Mutating a nanobody against a Rhodobacterales toxin

The target was a toxin from Rhodobacterales, with the sequence: MPETPKEVRLSPRAVSDLEAIWLYTFETWSLEQAETYHRSIIARLDRLARGELDGADAGHIRARYRKLAVGSHIAFYRETDFGVEVIRILHQAMDFDRHF

The starting nanobody, numbered sequentially like the target, was: QVQLQESGGGLVQAGGSLRLSCAASGSTYGILLSGWYRQAPGKEREFVAGILSGGAKFYADSVKGRFTISRDNAKNTVYLQMNSLKPEDTAVYYCAVLGWLQSSDNVINVSDSDYWGQGTQVTVSS

Here is the predicted structure of the unmutated complex.
Amino acid sequence: MPETPKEVRLSPRAVSDLEAIWLYTFETWSLEQAETYHRSIIARLDRLARGELDGADAGHIRARYRKLAVGSHIAFYRETDFGVEVIRILHQAMDFDRHF
Amino acid sequence: QVQLQESGGGLVQAGGSLRLSCAASGSTYGILLSGWYRQAPGKEREFVAGILSGGAKFYADSVKGRFTISRDNAKNTVYLQMNSLKPEDTAVYYCAVLGWLQSSDNVINVSDSDYWGQGTQVTVSS
Repeated sequence: MPETPKEVRLSPRAVSDLEAIWLYTFETWSLEQAETYHRSIIARLDRLARGELDGADAGHIRARYRKLAVGSHIAFYRETDFGVEVIRILHQAMDFDRHF
Repeated sequence: QVQLQESGGGLVQAGGSLRLSCAASGSTYGILLSGWYRQAPGKEREFVAGILSGGAKFYADSVKGRFTISRDNAKNTVYLQMNSLKPEDTAVYYCAVLGWLQSSDNVINVSDSDYWGQGTQVTVSS
């Protein structure tokens, strides 16, 4: 029997975060860097949902939130029955309290 | 699966204009990036223009101010308006779909597949 699928779901704000990250990376460095960085973020989130990675507690921001470093960003997520839901993907230098 | 069909290529004199179209069909939900690449004989494929799902547009330096990318979501079609064409723009132009967020709930299905069209020839004569 195949294993139960594990999913990464993105909130609408997390989708917008990814788009902003892609555009910023393109404008600052290059198309190649934007593509590589985007794929690295997606790959880490997939590994997280598969149980290959584990994040840290972020309950001080919201109950049941967790966080995972993805490059120079932090993915804030919660665990679900089918995997993980990513709420935001914010640059590590941001004041996170102001973005929730 | 996404299928991409380019059209609008052809022969044009320098200074002229062409509009390329890329119609997408199949599973188009969750497309992060659509864009155009080109490849001239003996050269590497190079980026031309892209549009993110949220509408932000970006261009290679060599085409800024001359080319405009746009999207018609009702038709699932991306356009490249090419003005002030130069012989250096001669190439096969490819439509591509990169980056996936698949489903109505923004669920990521991890796929390594980028999708490419077959290409359309643009030839700019002096």

All structures and mutational effects came from computation, and none was measured in an experiment.

The first step, L32M/N106T, left the modelled interaction about as strong as before. In CDR1, methionine lay against target E19 and H38 just as leucine had, in keeping with their similar size and nonpolar character. In CDR3, N106 had formed a main-chain hydrogen bond with target L10, whereas threonine only grazed target E7 and R9. That loss carried no evident net cost, and the starting nanobody remained the parent.

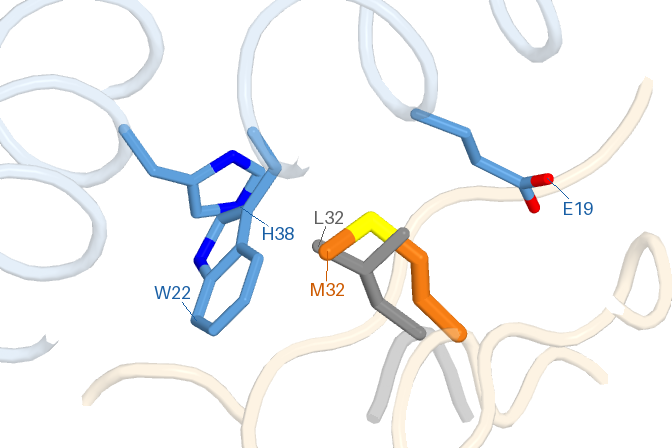
L32M beside target E19, W22 and H38, with the old side chain in gray, the new one in orange and target residues in blue. Each close-up shows one of several predicted models, with close polar atoms joined by dashes; some don't hold up in repeat predictions, and the text doesn't count them.

V107P/V110P ranked level with the parent and was not kept. Proline at CDR3 position 107 preserved valine's contact with target E7. At 110, the contact with target D46 gave way to glancing ones with target R39 and I42, and the nanobody settled in a different position. Proline restricts the backbone, so two in one loop may have caused this rearrangement.

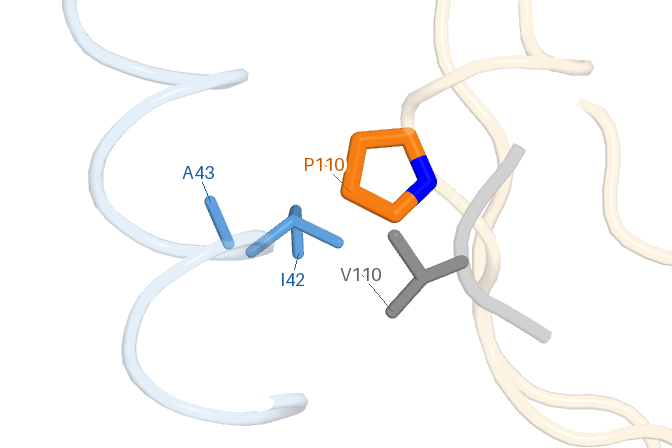
V110P near target I42 and A43, with the old binder superimposed on the new pose.

With L98M/L101I, predicted binding was essentially unchanged. L98 in CDR3 had only brushed target E35, while the longer methionine rested against both E35 and H38 of the target. Neither leucine nor isoleucine at 101 made a persistent contact. The added contact brought no net advantage, so the parent stayed.

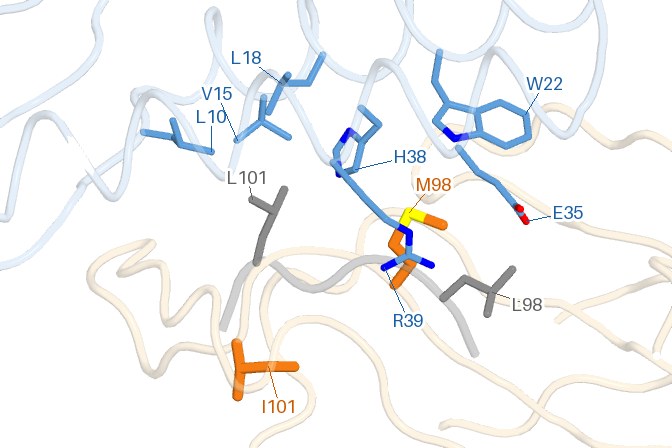
L98M/L101I with surrounding target residues, including V15, E35 and H38.

L32V/L52R was predicted to bind more weakly and was discarded. In the parent, L32 had lain against target E19 and H38, and L52 in CDR2 against target E19 and W22. The variant could not be placed reliably, so its contacts were unknown. Valine may have been too short, or the charged arginine ill suited to the neighboring tryptophan, but the two effects could not be separated.

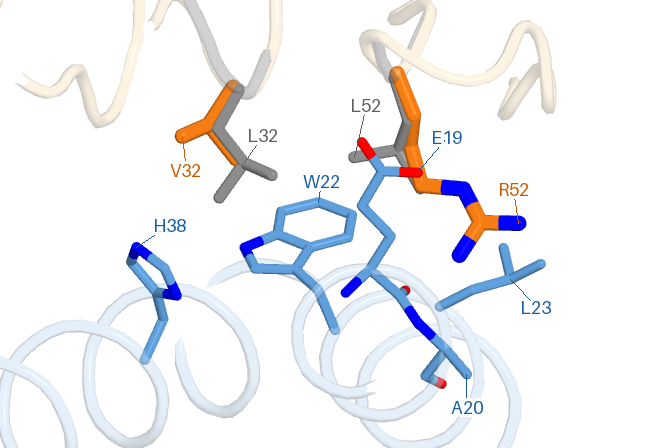
L32V/L52R near target E19, W22 and H38, with the variant superimposed on the earlier design's pose.

L52V/N106D also ranked worse than the parent, again without a dependable binding arrangement. Valine shortened the side chain that had reached target E19 and W22, and aspartate put a charge where the CDR3 backbone had bonded to target L10. Both replacements of L52 had now accompanied a decline, suggesting that leucine fitted there, although neither was tested alone.

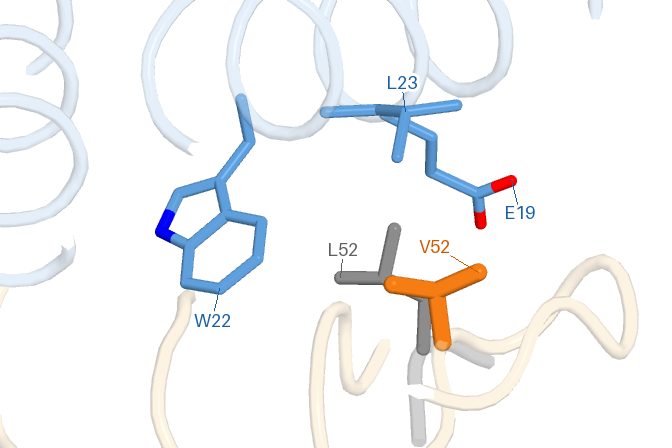
L52V beside target E19, W22 and L23.

A56S/L101R was neither superior nor inferior by the score. Serine at CDR2 position 56 skimmed target L23 as alanine had, and arginine at 101 found no lasting partner. Both sites apparently accepted more polar side chains because they were little engaged in this parent, which was retained.

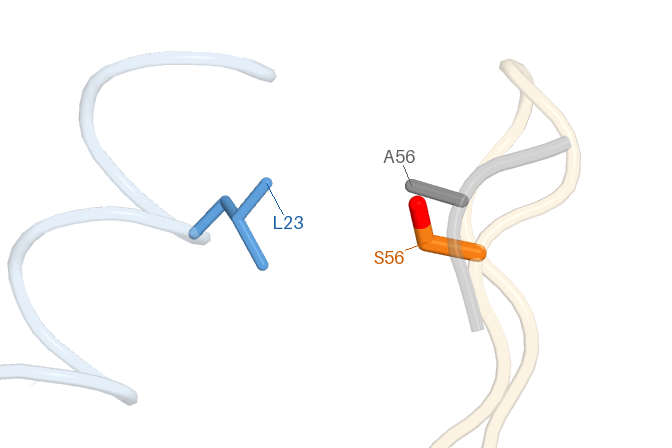
A56S next to target L23.

The modelled interaction got weaker with G54Y/N106F, which was dropped. The backbone of G54 in CDR2 had hydrogen-bonded to target E19, and that of N106 to target L10. No trustworthy placement emerged for the variant. A bulky ring at either site could have obstructed the close approach that such bonds require.

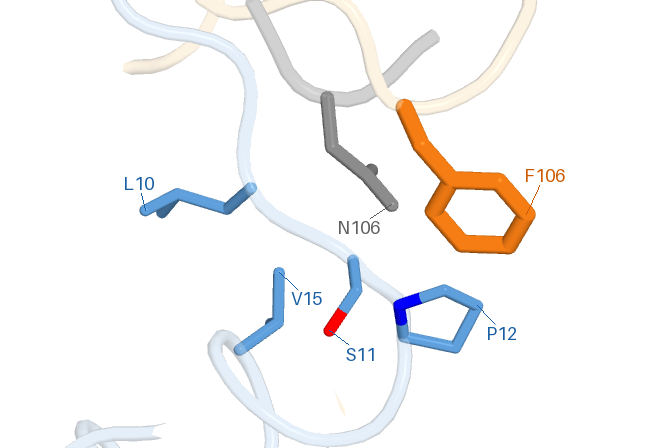
N106F near target L10, S11, P12 and V15.

Y59L/I108Y ranked about the same as the parent and was not adopted. I108 in CDR3 had formed a main-chain hydrogen bond with target V8 and nestled among target V8, L10 and I42, whereas tyrosine made only marginal contact with the first two. Leucine at 59 gave up a faint contact with target F26, and binder L52 and G54 both lost hold of target E19. The contacts did not explain why these losses cost so little.

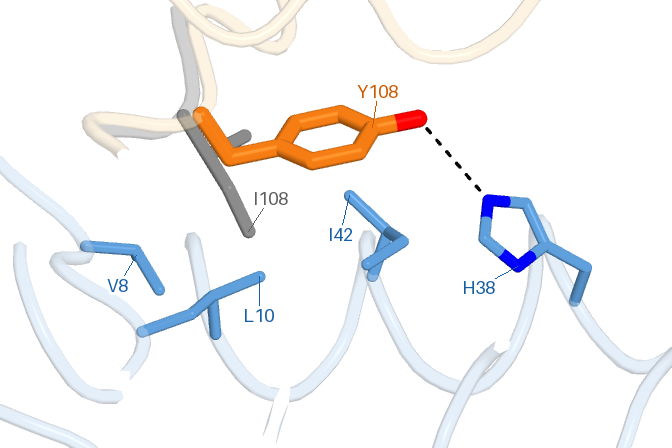
I108Y beside target V8, L10, H38 and I42.

F58A, tested alone, made no appreciable difference to predicted binding. The phenylalanine in CDR2 had covered target W22, L23 and F26, and alanine still met W22 and F26. Elsewhere, binder D105 gained a salt bridge with target R9. The large ring thus seemed dispensable, but the parent was not replaced.

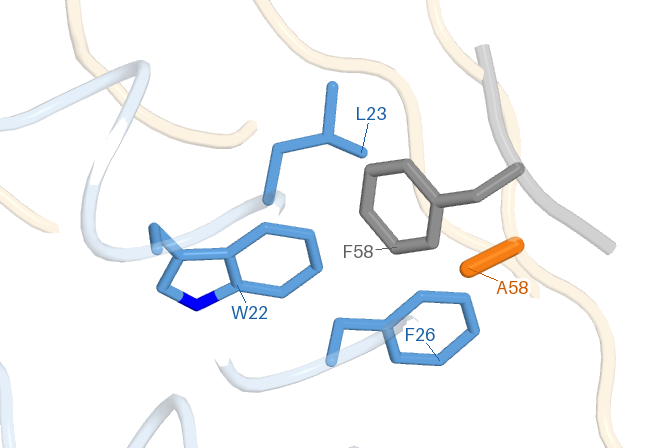
F58A facing target W22, L23 and F26.

L101P was predicted neither to stabilize nor to destabilize the complex, and it too was set aside. Like the leucine before it, proline had no regular contact with the target. Isoleucine, arginine and proline had now all been tolerated here, which suggested that this parent asked little of the side chain at 101.

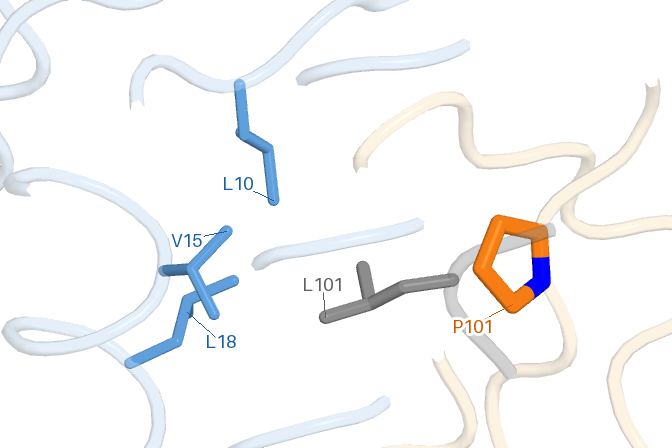
L101P near target L10, V15 and L18.

G54S/S104P was predicted to bind much more tightly and became the new parent. Serine at 54 lost glycine's backbone hydrogen bond to target E19 and kept only a light contact, while binder L52 also withdrew from that glutamate. Position 104 made no sustained contact as either serine or proline. The gains appeared just beyond it in CDR3, where D105 now leaned against target R9 and N106 added a hydrogen bond to the backbone of target L10. Proline may have steadied the loop in a shape suited to this target strand, although neither mutation was tested alone.

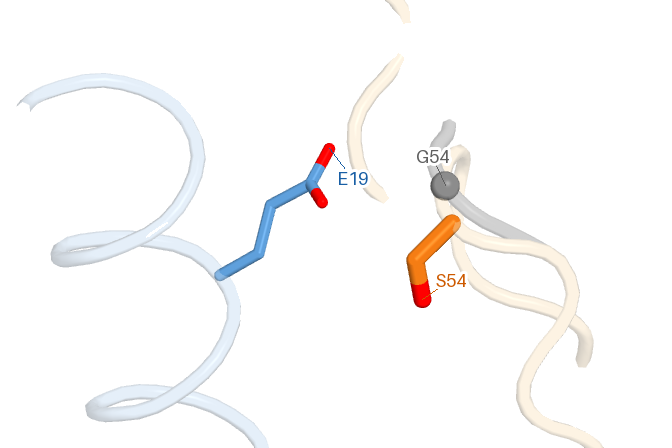
G54S beside target E19.

F58V/V110P was predicted to stabilize the complex further and was carried forward. Valine at 58 kept the contacts with target W22 and F26 but not with L23, and proline at 110 sat against target D46 as valine had. With no new partner, the contacts did not account for the gain. A snugger fit at 58 or a stiffer CDR3 was possible. V110P had earlier been part of a neutral pair, so any benefit from it may have depended on the surrounding sequence.

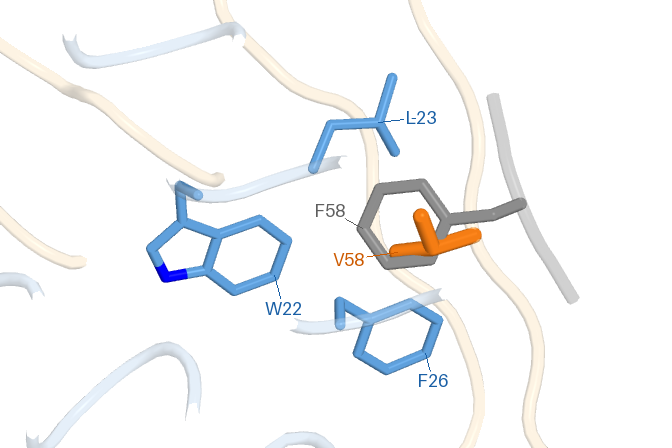
F58V facing target W22, L23 and F26.

N106D/I108P was inferior by the score and was rejected. N106 had hydrogen-bonded to the backbone of target L10 and lain against target L10 and V15, but aspartate made no stable contact. Proline at 108 lost the bond to target V8 and the nonpolar contacts with target V8, L10 and I42, merely grazing target R39. The nanobody moved, and binder D105 and V107 left the target strand, while binder L98 and G99 picked up target H38. Proline lacks the amide hydrogen used in strand pairing, which could have contributed, though N106D had also appeared in an earlier weaker variant.

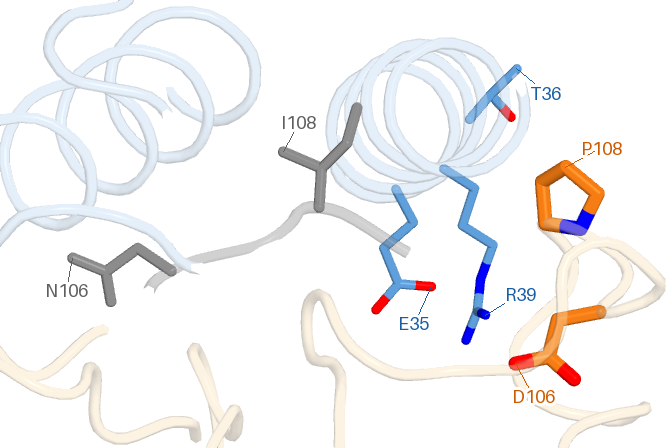
N106D/I108P with target E35, T36 and R39, the old binder superimposed on the new pose.

W100M/P110H ranked far worse, leaving the parent in place. W100 in CDR3 had spanned a largely nonpolar patch formed by target L10, V15, L18, H38 and I42. The slimmer methionine reached only V15 and L18 of these. Histidine at 110 kept the contact with target D46 and added a hydrogen bond to it. The missing indole ring seemed the likelier cause of the decline, but a cost from losing the proline could not be excluded.

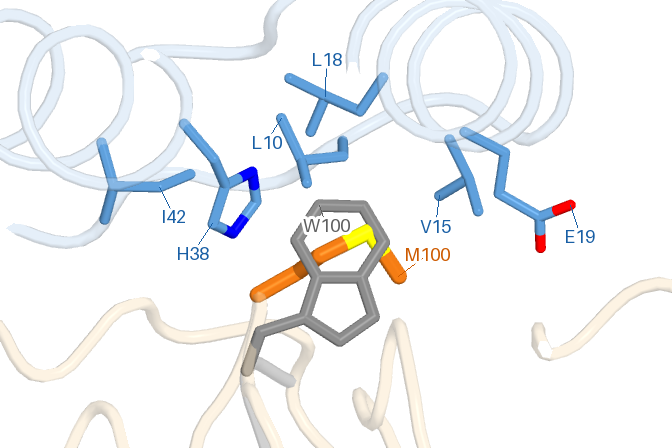
W100M among target L10, V15, L18, H38 and I42.

W100N/D112L was predicted to bind much more weakly and was likewise discarded. Asparagine hydrogen-bonded to target H38 and touched target I42, but abandoned target L10, V15 and L18. Leucine at 112 lost aspartate's slight contacts with target H38 and R39, while binder I108 gained one with target L45. A new hydrogen bond apparently could not make up for the lost nonpolar burial.

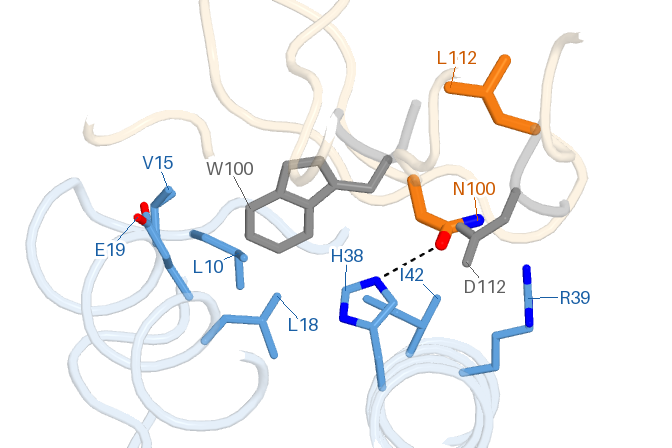
W100N/D112L with nearby target residues, including L18, H38, R39 and I42.

L32F alone was predicted to destabilize the complex greatly and was not kept. Phenylalanine retained leucine's contacts with target E19, W22 and H38 and added target L18, and binder L98 came to rest against target E35. More contacts therefore did not mean a better fit. Since flexible methionine had been tolerated earlier, the rigid ring may have crowded a site with room for only a medium-sized side chain.

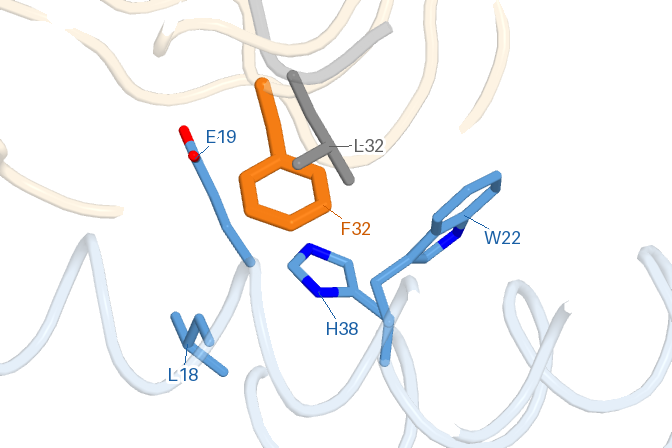
L32F beside target L18, E19, W22 and H38.

With W100N on its own, the modelled interaction got far weaker, and the parent again stood. Asparagine held none of tryptophan's contacts with target L10, V15, L18, H38 and I42. This step isolated position 100 and showed that replacing it was enough for a large predicted loss. Together with the methionine variant, it implied that the patch needed a broad, nonpolar side chain.

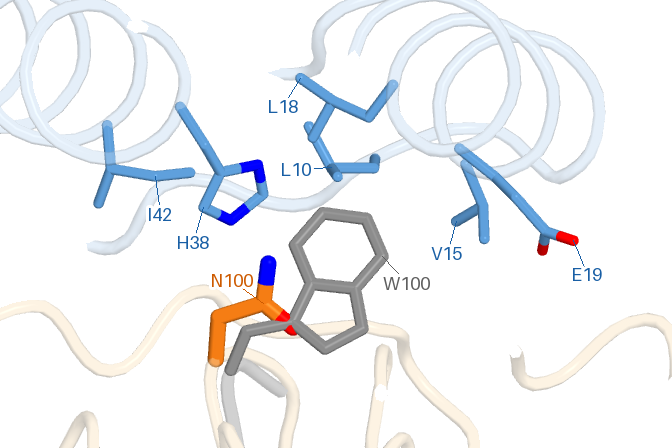
W100N among target L10, V15, L18, H38 and I42.

S54Y/Y59T was markedly inferior by the score and was dropped. Tyrosine at 54 pressed against target E19, which serine had only brushed, and threonine at 59 lost a slight contact with target F26. Tyrosine at 54 had now featured in two weaker variants, whereas Y59L had been part of a neutral one. This pointed, without proving it, to a need for a small residue at 54.

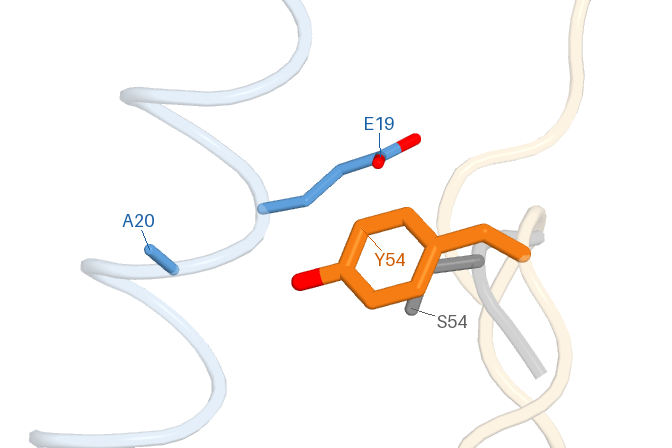
S54Y beside target E19 and A20.

D114T was predicted to bind more tightly and became the parent. In the starting nanobody, this CDR3 aspartate had formed a salt bridge with target R39, but by this step it only skimmed the arginine, and threonine did the same. The local contacts therefore offered no explanation. In the resulting model, binder D112 formed the salt bridge with target R39, so removing a neighboring negative charge may have helped it settle there.

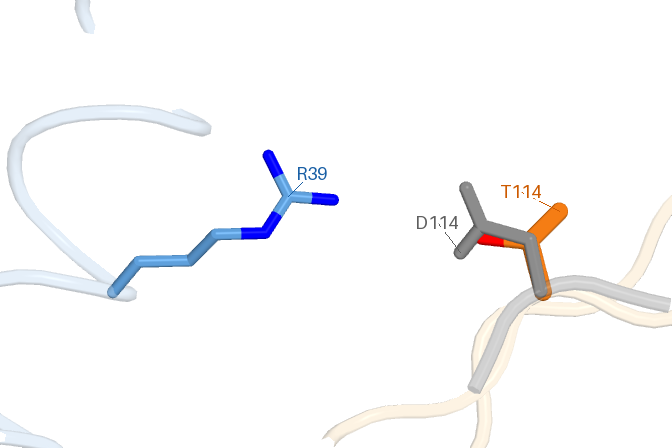
D114T next to target R39.

The best design overall carried G54S, F58V, S104P, V110P and D114T. It ranked far better than the starting nanobody, and its interface was predicted with confidence.

Its sequence was: QVQLQESGGGLVQAGGSLRLSCAASGSTYGILLSGWYRQAPGKEREFVAGILSSGAKVYADSVKGRFTISRDNAKNTVYLQMNSLKPEDTAVYYCAVLGWLQSPDNVINPSDSTYWGQGTQVTVSS

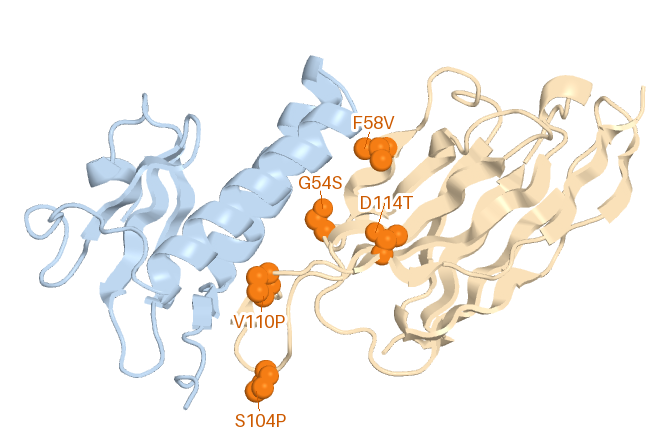
The whole final complex, with the target in pale blue, the binder in pale orange and the side chains that differ from the start as orange spheres.

The predictions favored a binder that covered the nonpolar face of the target's helices and paired with its adjoining strand. The clearest requirement was a large aromatic side chain at binder position 100, where tryptophan spanned target L10, V15, L18, H38 and I42. Binder L32, L33, L52 and V58 surrounded target W22, with medium-sized aliphatic residues suiting 32 and 52 and a smaller one sufficing at 58. Framework F47 covered target F26 and L31, and binder S53 hydrogen-bonded to target E19, with a small residue preferred next door at 54.

Along the strand, the favored design kept binder N106 and I108 in main-chain hydrogen bonds with target L10 and V8, and placed binder D105 and D112 opposite target R9 and R39. Prolines at 104 and 110 accompanied gains, each with a partner mutation, and threonine was preferred to aspartate at 114. The predictions argued most firmly against shrinking W100 or putting phenylalanine at 32. On the evidence of paired mutations, they also disfavored tyrosine at 54, valine or arginine at 52, aspartate or phenylalanine at 106, and proline at 108.